A minibinder against TsaE, swap by swap

The starting design is a 64-residue minibinder that lays its third strand alongside a strand of the target and rests its first helix against a neighbouring loop. The target is the tRNA threonylcarbamoyladenosine biosynthesis protein TsaE from a Dehalococcoidia bacterium, possibly just one domain of it.

Target sequence: MTHTRVEFISRSPEDTQTFGKRMGQMAKANDIFLLTGPLGAGKTCLTQGIVWGLGCHEYARSPTFIIATIYQGRLPIYHLDLFRIESSLELLDIGVEEYLEGEGVCIIEWADRTNDLFPLDSIKINLEHTRNRTHRKITIIAPDTSSGNLLRDLVSGF

Starting binder: MKIIGNFVEFDVPVLNANGEPQLIRFIGPLDKVEEIAARMRAIAEEEMKSFTPEQREEAERLLQ

Modelled complex:
């Protein structure tokens, strides 16, 4: 399987949320979004955007200690925040396999906390700080299918 | 509330974009259950303030 790589600069938290919304509007059943990057890089902003794009406007913010939140948009939404997870065994205990194999959309923050649990056809999104405090460099690697072409189109509007 | 291993599940009713009640499921660690339960209760109370009697009735049915 080949992959498409795109990069762009988000200039604000609002830009990050807007891009997330476009991603959520285009998301398909079984899409898995793996978000990585340091604290404060905008993973939660991007997650909020994706959830809004999937049509969940009364989104629940992840209260302290919550690891998984299951929403219903136009597709089921499985939002995992793995910041506090120390091993793959904890993740298996909450049934992550059912979410990954289900017919919804998975959004996984801190996805690099667990090695090798996620399918190779997952959509990887890395967020990095830049020298400009409000800018973020966003790198997306996705399977080279119609999704890859759509990602290039989505990024061109920034 | 449902306990699964070292985790707890809470379902909280919200209104979707069409005004229909639906559940959001939150999962967190069992050793934080008291803090999570208090927070989930508060969120549910705030969400349900805007429900009509019909919406409340449907939300209660979903929580059964």

Binder Arg25 and Ile27 form backbone hydrogen bonds with target Ile70, Ile67 and Ala68. Binder Phe26, Pro29, Lys32, Glu35, Ile36 and Met40 gather around the target's greasy loop of Pro63, Phe65 and Ile66. To either side, binder Ile24 meets target Tyr71, and binder Phe7 meets target Ile67, Asp93 and Ile94.

All structures and binding effects here are computed predictions, not laboratory measurements. Each mutant is compared with the parent, meaning the best design so far. Swapped residues always belong to the binder.

The first mutant has glutamine in place of Glu9, a second-strand residue with no steady target contact, and histidine in place of Lys32, a loop residue lying against target Phe65. It is predicted to engage the target more tightly than the parent does, and becomes the new parent. Gln9 makes no steady contact either, His32 stays against Phe65, and binder Ile27 loses touch with target Ile70. A histidine ring may suit an aromatic neighbour, but neither swap can be credited alone.

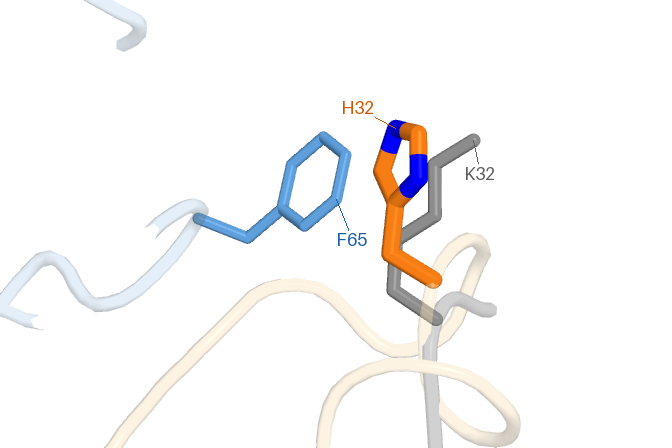
Histidine in place of Lys32 beside target Phe65, with the old side chain gray, the new one orange and target residues blue. Here and below, any dashes link polar atoms that lie close in one sampled model; a bond that most other predictions lack is treated as absent in the text.

Next come two third-strand swaps: alanine in place of Phe26, which touches target Pro63, Ile66 and Thr69, and phenylalanine in place of Gly28, which grazes target Phe65, Ile66 and Ile67. Together they greatly weaken predicted binding. The model cannot place this mutant with confidence, so its contacts are unknown. Removing one ring may leave a hollow, while adding the other may crowd the paired strands.

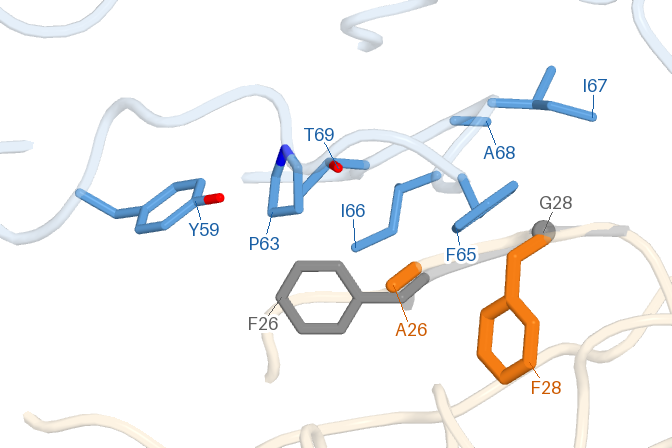
Alanine in place of Phe26 and phenylalanine in place of Gly28, with target residues including Pro63, Phe65, Ile66 and Thr69.

Another mutant has tyrosine in place of both Phe7 and Gly28. In this parent, Phe7 reaches from the second strand to target Ile67, Ile85, Glu90, Asp93 and Ile94, while Gly28 skims target residues 65 to 67. The binder's modelled hold is far weaker. Tyr7 keeps only Ile67 and Ile94, Tyr28 meets Ile66, and binder Phe26 loses target Pro63. Bulk at position 28 is again a suspect, though the swaps come together.

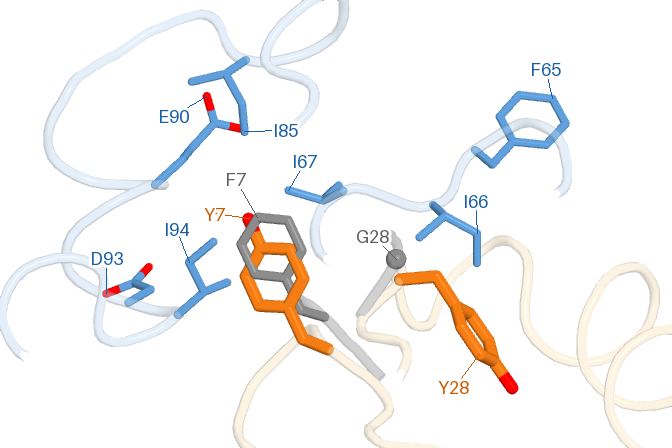
Tyrosine in place of Phe7 and Gly28, with target residues including Phe65, Ile66, Ile67, Asp93 and Ile94.

Now consider histidine alone in place of Phe7, the ring beside target Ile67, Asp93 and Ile94. With this swap, binding is expected to stay about flat. His7 touches Asp93 and Ile94 and hydrogen-bonds to Asp93, as does the backbone of binder Asn6, but the Ile67, Ile85 and Glu90 contacts go. Polar gains seem to offset lost packing.

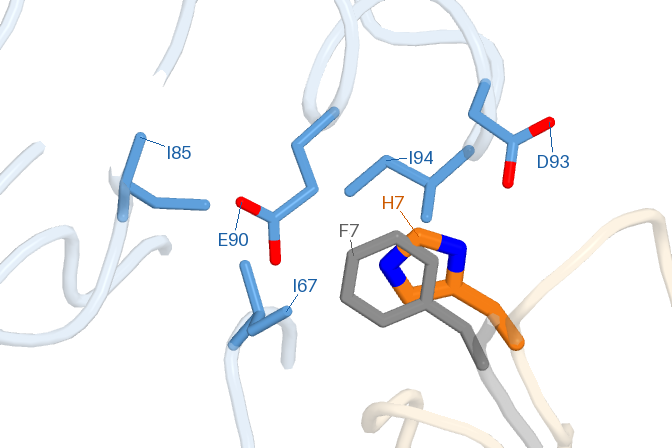
Histidine in place of Phe7, with target Ile67, Ile85, Glu90, Asp93 and Ile94.

In the first helix, we put glutamine in place of Arg39, which leans on target Pro63. This binder is predicted to engage the target more tightly than the parent, and the swap is carried forward. Gln39 keeps Pro63, adds contact with target Thr64 and hydrogen-bonds to its backbone. The shorter, neutral side chain probably sits at a good distance to satisfy a backbone group exposed by the loop.

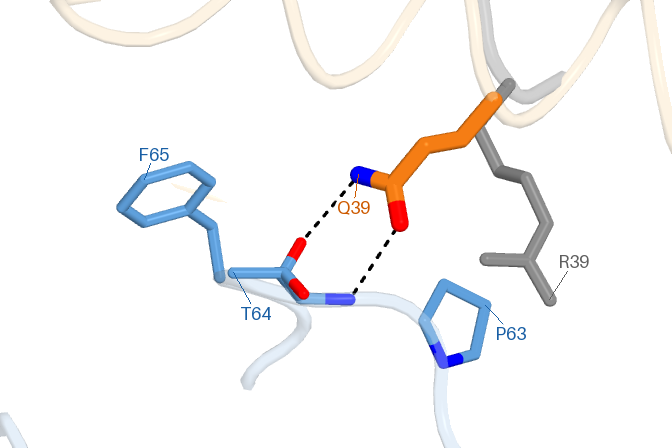
Glutamine in place of Arg39, with target Pro63, Thr64 and Phe65.

The next mutant has only tyrosine in place of Phe7, which here touches target Ile67, Asp93 and Ile94. The swap leaves predicted binding essentially unchanged. Tyr7 retains those contacts and adds a hydrogen bond to the backbone of target Glu90, perhaps merely replacing one to water. This tolerance suggests that Tyr28 was the trouble in the earlier double mutant.

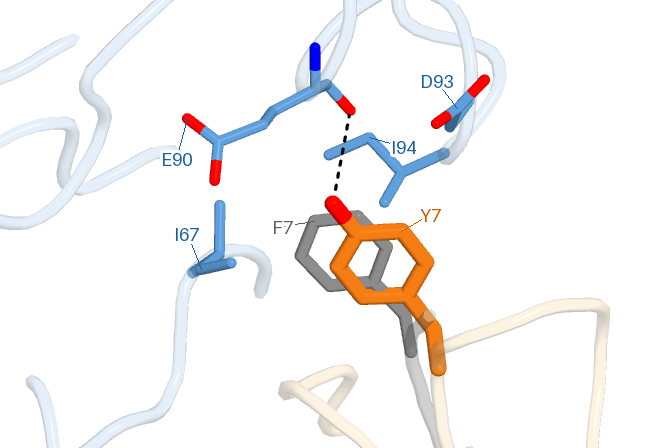
Tyrosine in place of Phe7, with target Ile67, Glu90, Asp93 and Ile94.

On the third strand, take tyrosine in place of Ile24, which lies against target Glu58 and Tyr71. In this mutant the computed hold on the target is far weaker. Tyr24 still touches Tyr71, but exchanges Glu58 for target Cys56. The large ring may fit poorly in a space that accommodates a compact, branched side chain.

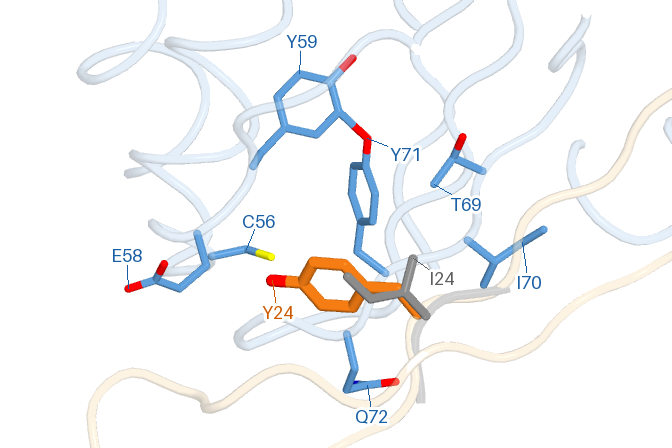
Tyrosine in place of Ile24, with target residues including Cys56, Glu58 and Tyr71.

Suppose we put tyrosine in place of Phe26, whose ring now touches target Tyr59, Pro63, Ile66 and Thr69. Binding is then expected to stay about level. Tyr26 keeps all but Tyr59. Elsewhere, binder Ile36 and Ile43 pick up target Ile66 and Arg61 respectively, and binder Glu47 comes near the like charge of target Glu58. The six-membered ring is preserved, which probably explains the tolerance.

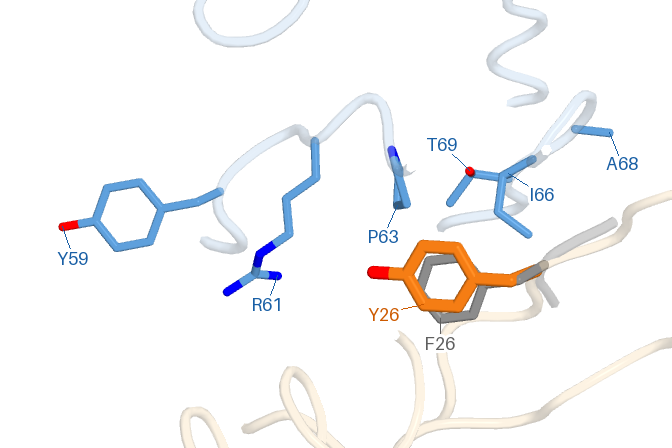
Tyrosine in place of Phe26, with target residues including Tyr59, Pro63, Ile66 and Thr69.

Along the first helix, the next swap is lysine in place of Glu47, which only brushes target Tyr59. The mutant is predicted to engage the target more tightly, and takes over as the parent. Lys47 forms a salt bridge with target Glu58, although binder Gln39 lets go of target Pro63. Reversing the charge likely turns an unfavourable approach between two acids into an attraction.

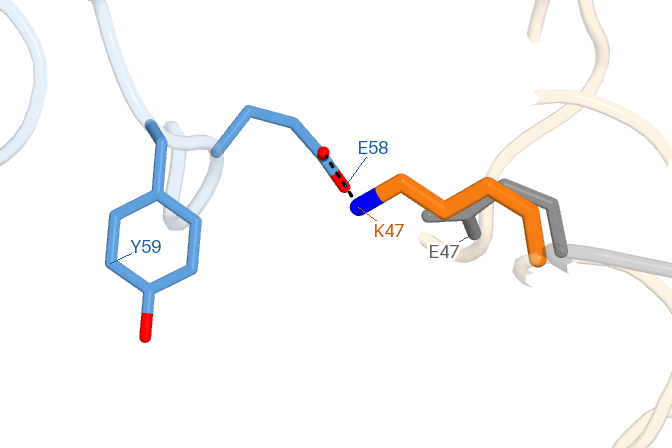
Lysine in place of Glu47, with target Glu58 and Tyr59.

In this parent Phe7 touches target Asp93 and Ile94, and we again try tyrosine in place of it. The swap leaves modelled binding about the same. Tyr7 keeps both neighbours and adds target Ile67, this time without the hydrogen bond. The site seems fairly indifferent to the extra hydroxyl.

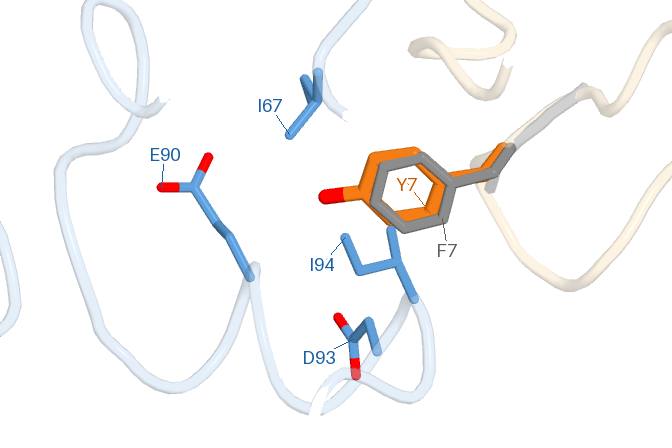
Tyrosine in place of Phe7 in the Lys47 parent, with target Ile67, Glu90, Asp93 and Ile94.

Now combine glutamate in place of Ile24, the neighbour of target Glu58 and Tyr71, with tryptophan in place of Phe26, the neighbour of target Pro63, Ile66 and Thr69. The predicted hold is far weaker. Glu24 keeps Tyr71 but brings its negative charge close to Glu58, while Trp26 keeps the old ring's partners. Binder Lys47 also ends up near the positive target Arg61, despite new contacts from binder Gln22 and Ile43. Repulsion is a plausible cause, but tryptophan's bulk could contribute.

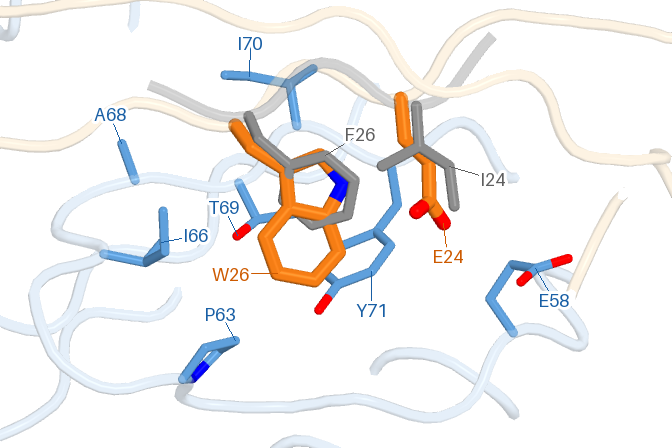
Tryptophan in place of Phe26 and glutamate in place of Ile24, with target residues including Glu58, Pro63, Ile66 and Tyr71.

The following mutant has just glutamate in place of Gly28, which sits lightly against target Phe65, Ile66 and Ile67. With this swap, binding is expected to fall steeply, and no reliable bound arrangement emerges. Burying a charge among greasy residues would be costly. Since both aromatic replacements also appear in much weaker mutants, the simplest inference is that there is little room for a side chain here.

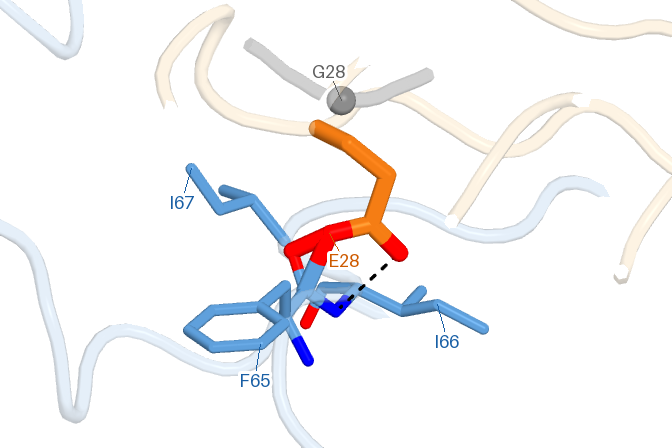
Glutamate in place of Gly28, with target Phe65, Ile66 and Ile67.

Next we pair leucine in place of Ala17, a loop residue grazing target His57, with aspartate in place of Phe26, the ring against target Pro63, Ile66 and Thr69. This binder is predicted to engage the target less tightly than the parent. Leu17 settles against His57. Asp26 gains a salt bridge to target Arg61 and a hydrogen bond to Thr69, and still touches Ile66, but loses Pro63. The polar bonds may not repay the loss of the ring, though leucine's share is unknown.

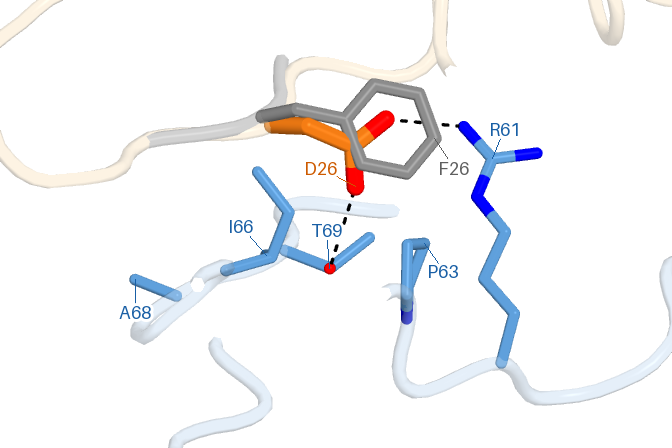
Aspartate in place of Phe26, with target residues including Arg61, Pro63, Ile66 and Thr69.

Another pair is leucine in place of Phe26, again beside target Pro63, Ile66 and Thr69, and arginine in place of Lys47, the salt-bridge partner of target Glu58. These swaps weaken computed binding. Both new residues keep the old partners, while binder Ile43 gains Pro63 and binder Ile24 loses Glu58. The contacts do not clearly explain the drop. Leucine may fill the space less well than a flat ring, but arginine cannot be ruled out.

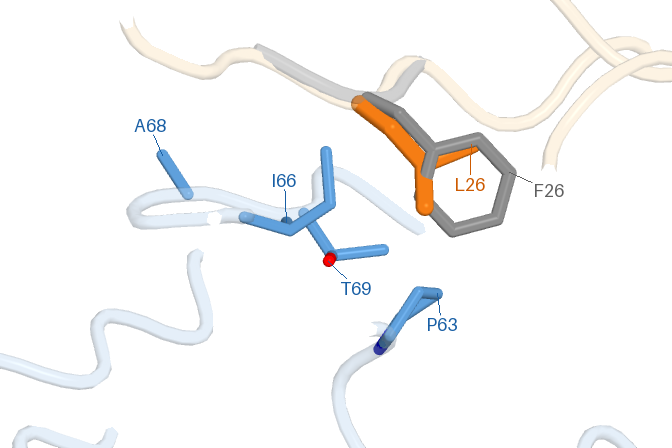
Leucine in place of Phe26, with target Pro63, Ile66, Ala68 and Thr69.

Consider threonine in place of Ile24, which rests against target Glu58 and Tyr71. In this mutant the predicted hold is about unchanged. Thr24 keeps Tyr71 and hydrogen-bonds to Glu58, and binder Gln22 bonds to the backbone of target Gln72. Unlike tyrosine or glutamate, threonine shares isoleucine's compact, branched shape, which may be what this site needs.

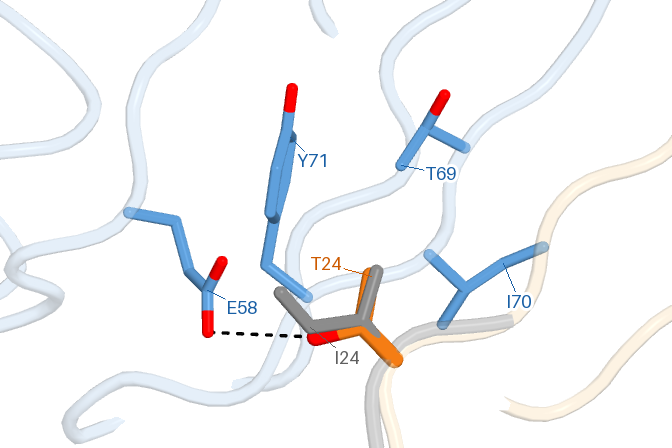
Threonine in place of Ile24, with target Glu58, Thr69, Ile70 and Tyr71.

One position along, we put methionine in place of Arg25, which both touches target Ile70 and pairs with its backbone. Binding is expected to stay about flat. Met25 preserves both interactions. Strand pairing uses main-chain atoms, and either long side chain can lie along Ile70, so the charge appears dispensable.

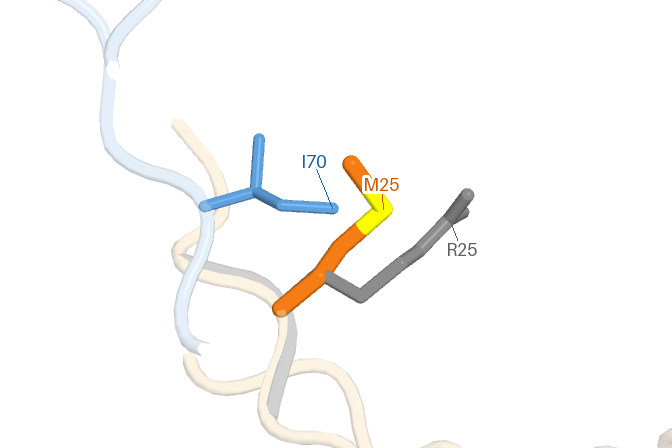
Methionine in place of Arg25, with target Ile70.

On the second strand, take phenylalanine in place of Leu15, which has only a glancing contact with target Glu58. The mutant is predicted to engage the target about as tightly as the parent. Phe15 finds no steady partner, though binder Gln22 now touches target Gln72. A larger greasy side chain presumably offers little where it has nothing to cover.

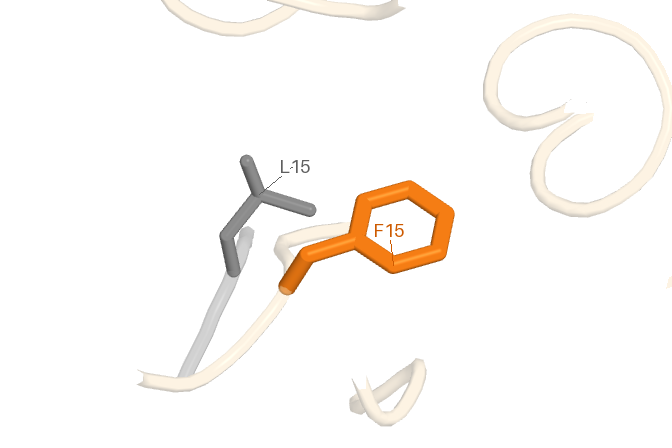
Phenylalanine in place of Leu15, with no target residue close enough to be drawn.

Now we put lysine in place of both Leu23, a third-strand residue that just reaches target Ile70, and Glu35, a first-helix residue against target Phe65. The swaps leave predicted binding much as it was. Each lysine keeps its predecessor's contact. Neither finds a charged partner, which may be why the added positive charge makes little difference.

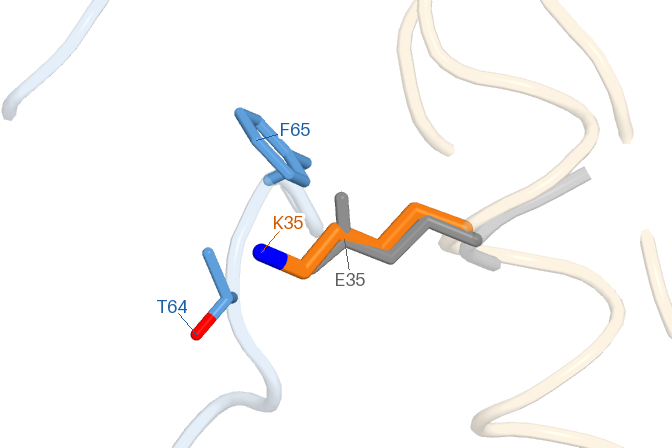
Lysine in place of Glu35, with target Thr64 and Phe65.

The best design overall therefore has glutamine in place of Glu9, histidine in place of Lys32, glutamine in place of Arg39 and lysine in place of Glu47. It is predicted to bind far better than the starting design, and its interface is modelled with confidence.

Final binder: MKIIGNFVQFDVPVLNANGEPQLIRFIGPLDHVEEIAAQMRAIAEEKMKSFTPEQREEAERLLQ

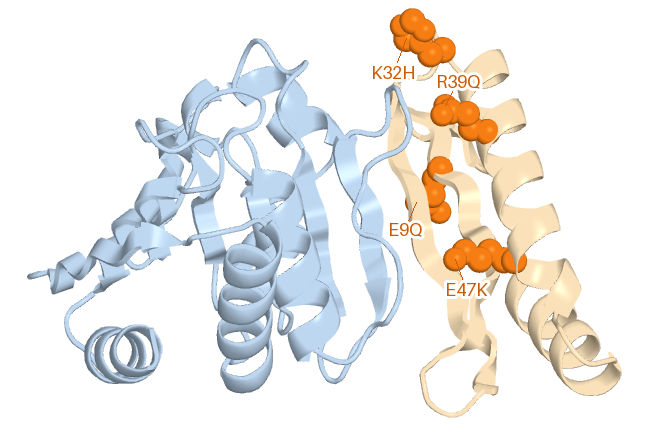
The whole final complex, with the target pale blue, the binder pale orange and the side chains that differ from the start as orange spheres.

For this target, the predictions favor a binder strand that pairs through positions 25 and 27 with target Ile67, Ala68 and Ile70. On that strand they favor glycine at 28, phenylalanine or tyrosine at 26 to cover target Pro63, Ile66 and Thr69, and compact isoleucine or threonine at 24 beside target Tyr71. Binder Pro29, His32, Glu35, Ile36 and Met40 complete the cover of the target's greasy loop.

Around this core, predicted binding benefits from polar side chains with a definite partner: glutamine at 39 for the backbone of target Thr64, and lysine at 47 for target Glu58. Position 7 accepts phenylalanine, tyrosine or histidine, and the swaps tried at 15, 23, 25 and 35 make little difference. The predictions argue against bulk or charge at 28 and a large ring at 24. Less firmly, because those swaps came in pairs, they also discourage an acid at 24 and giving up the six-membered ring at 26.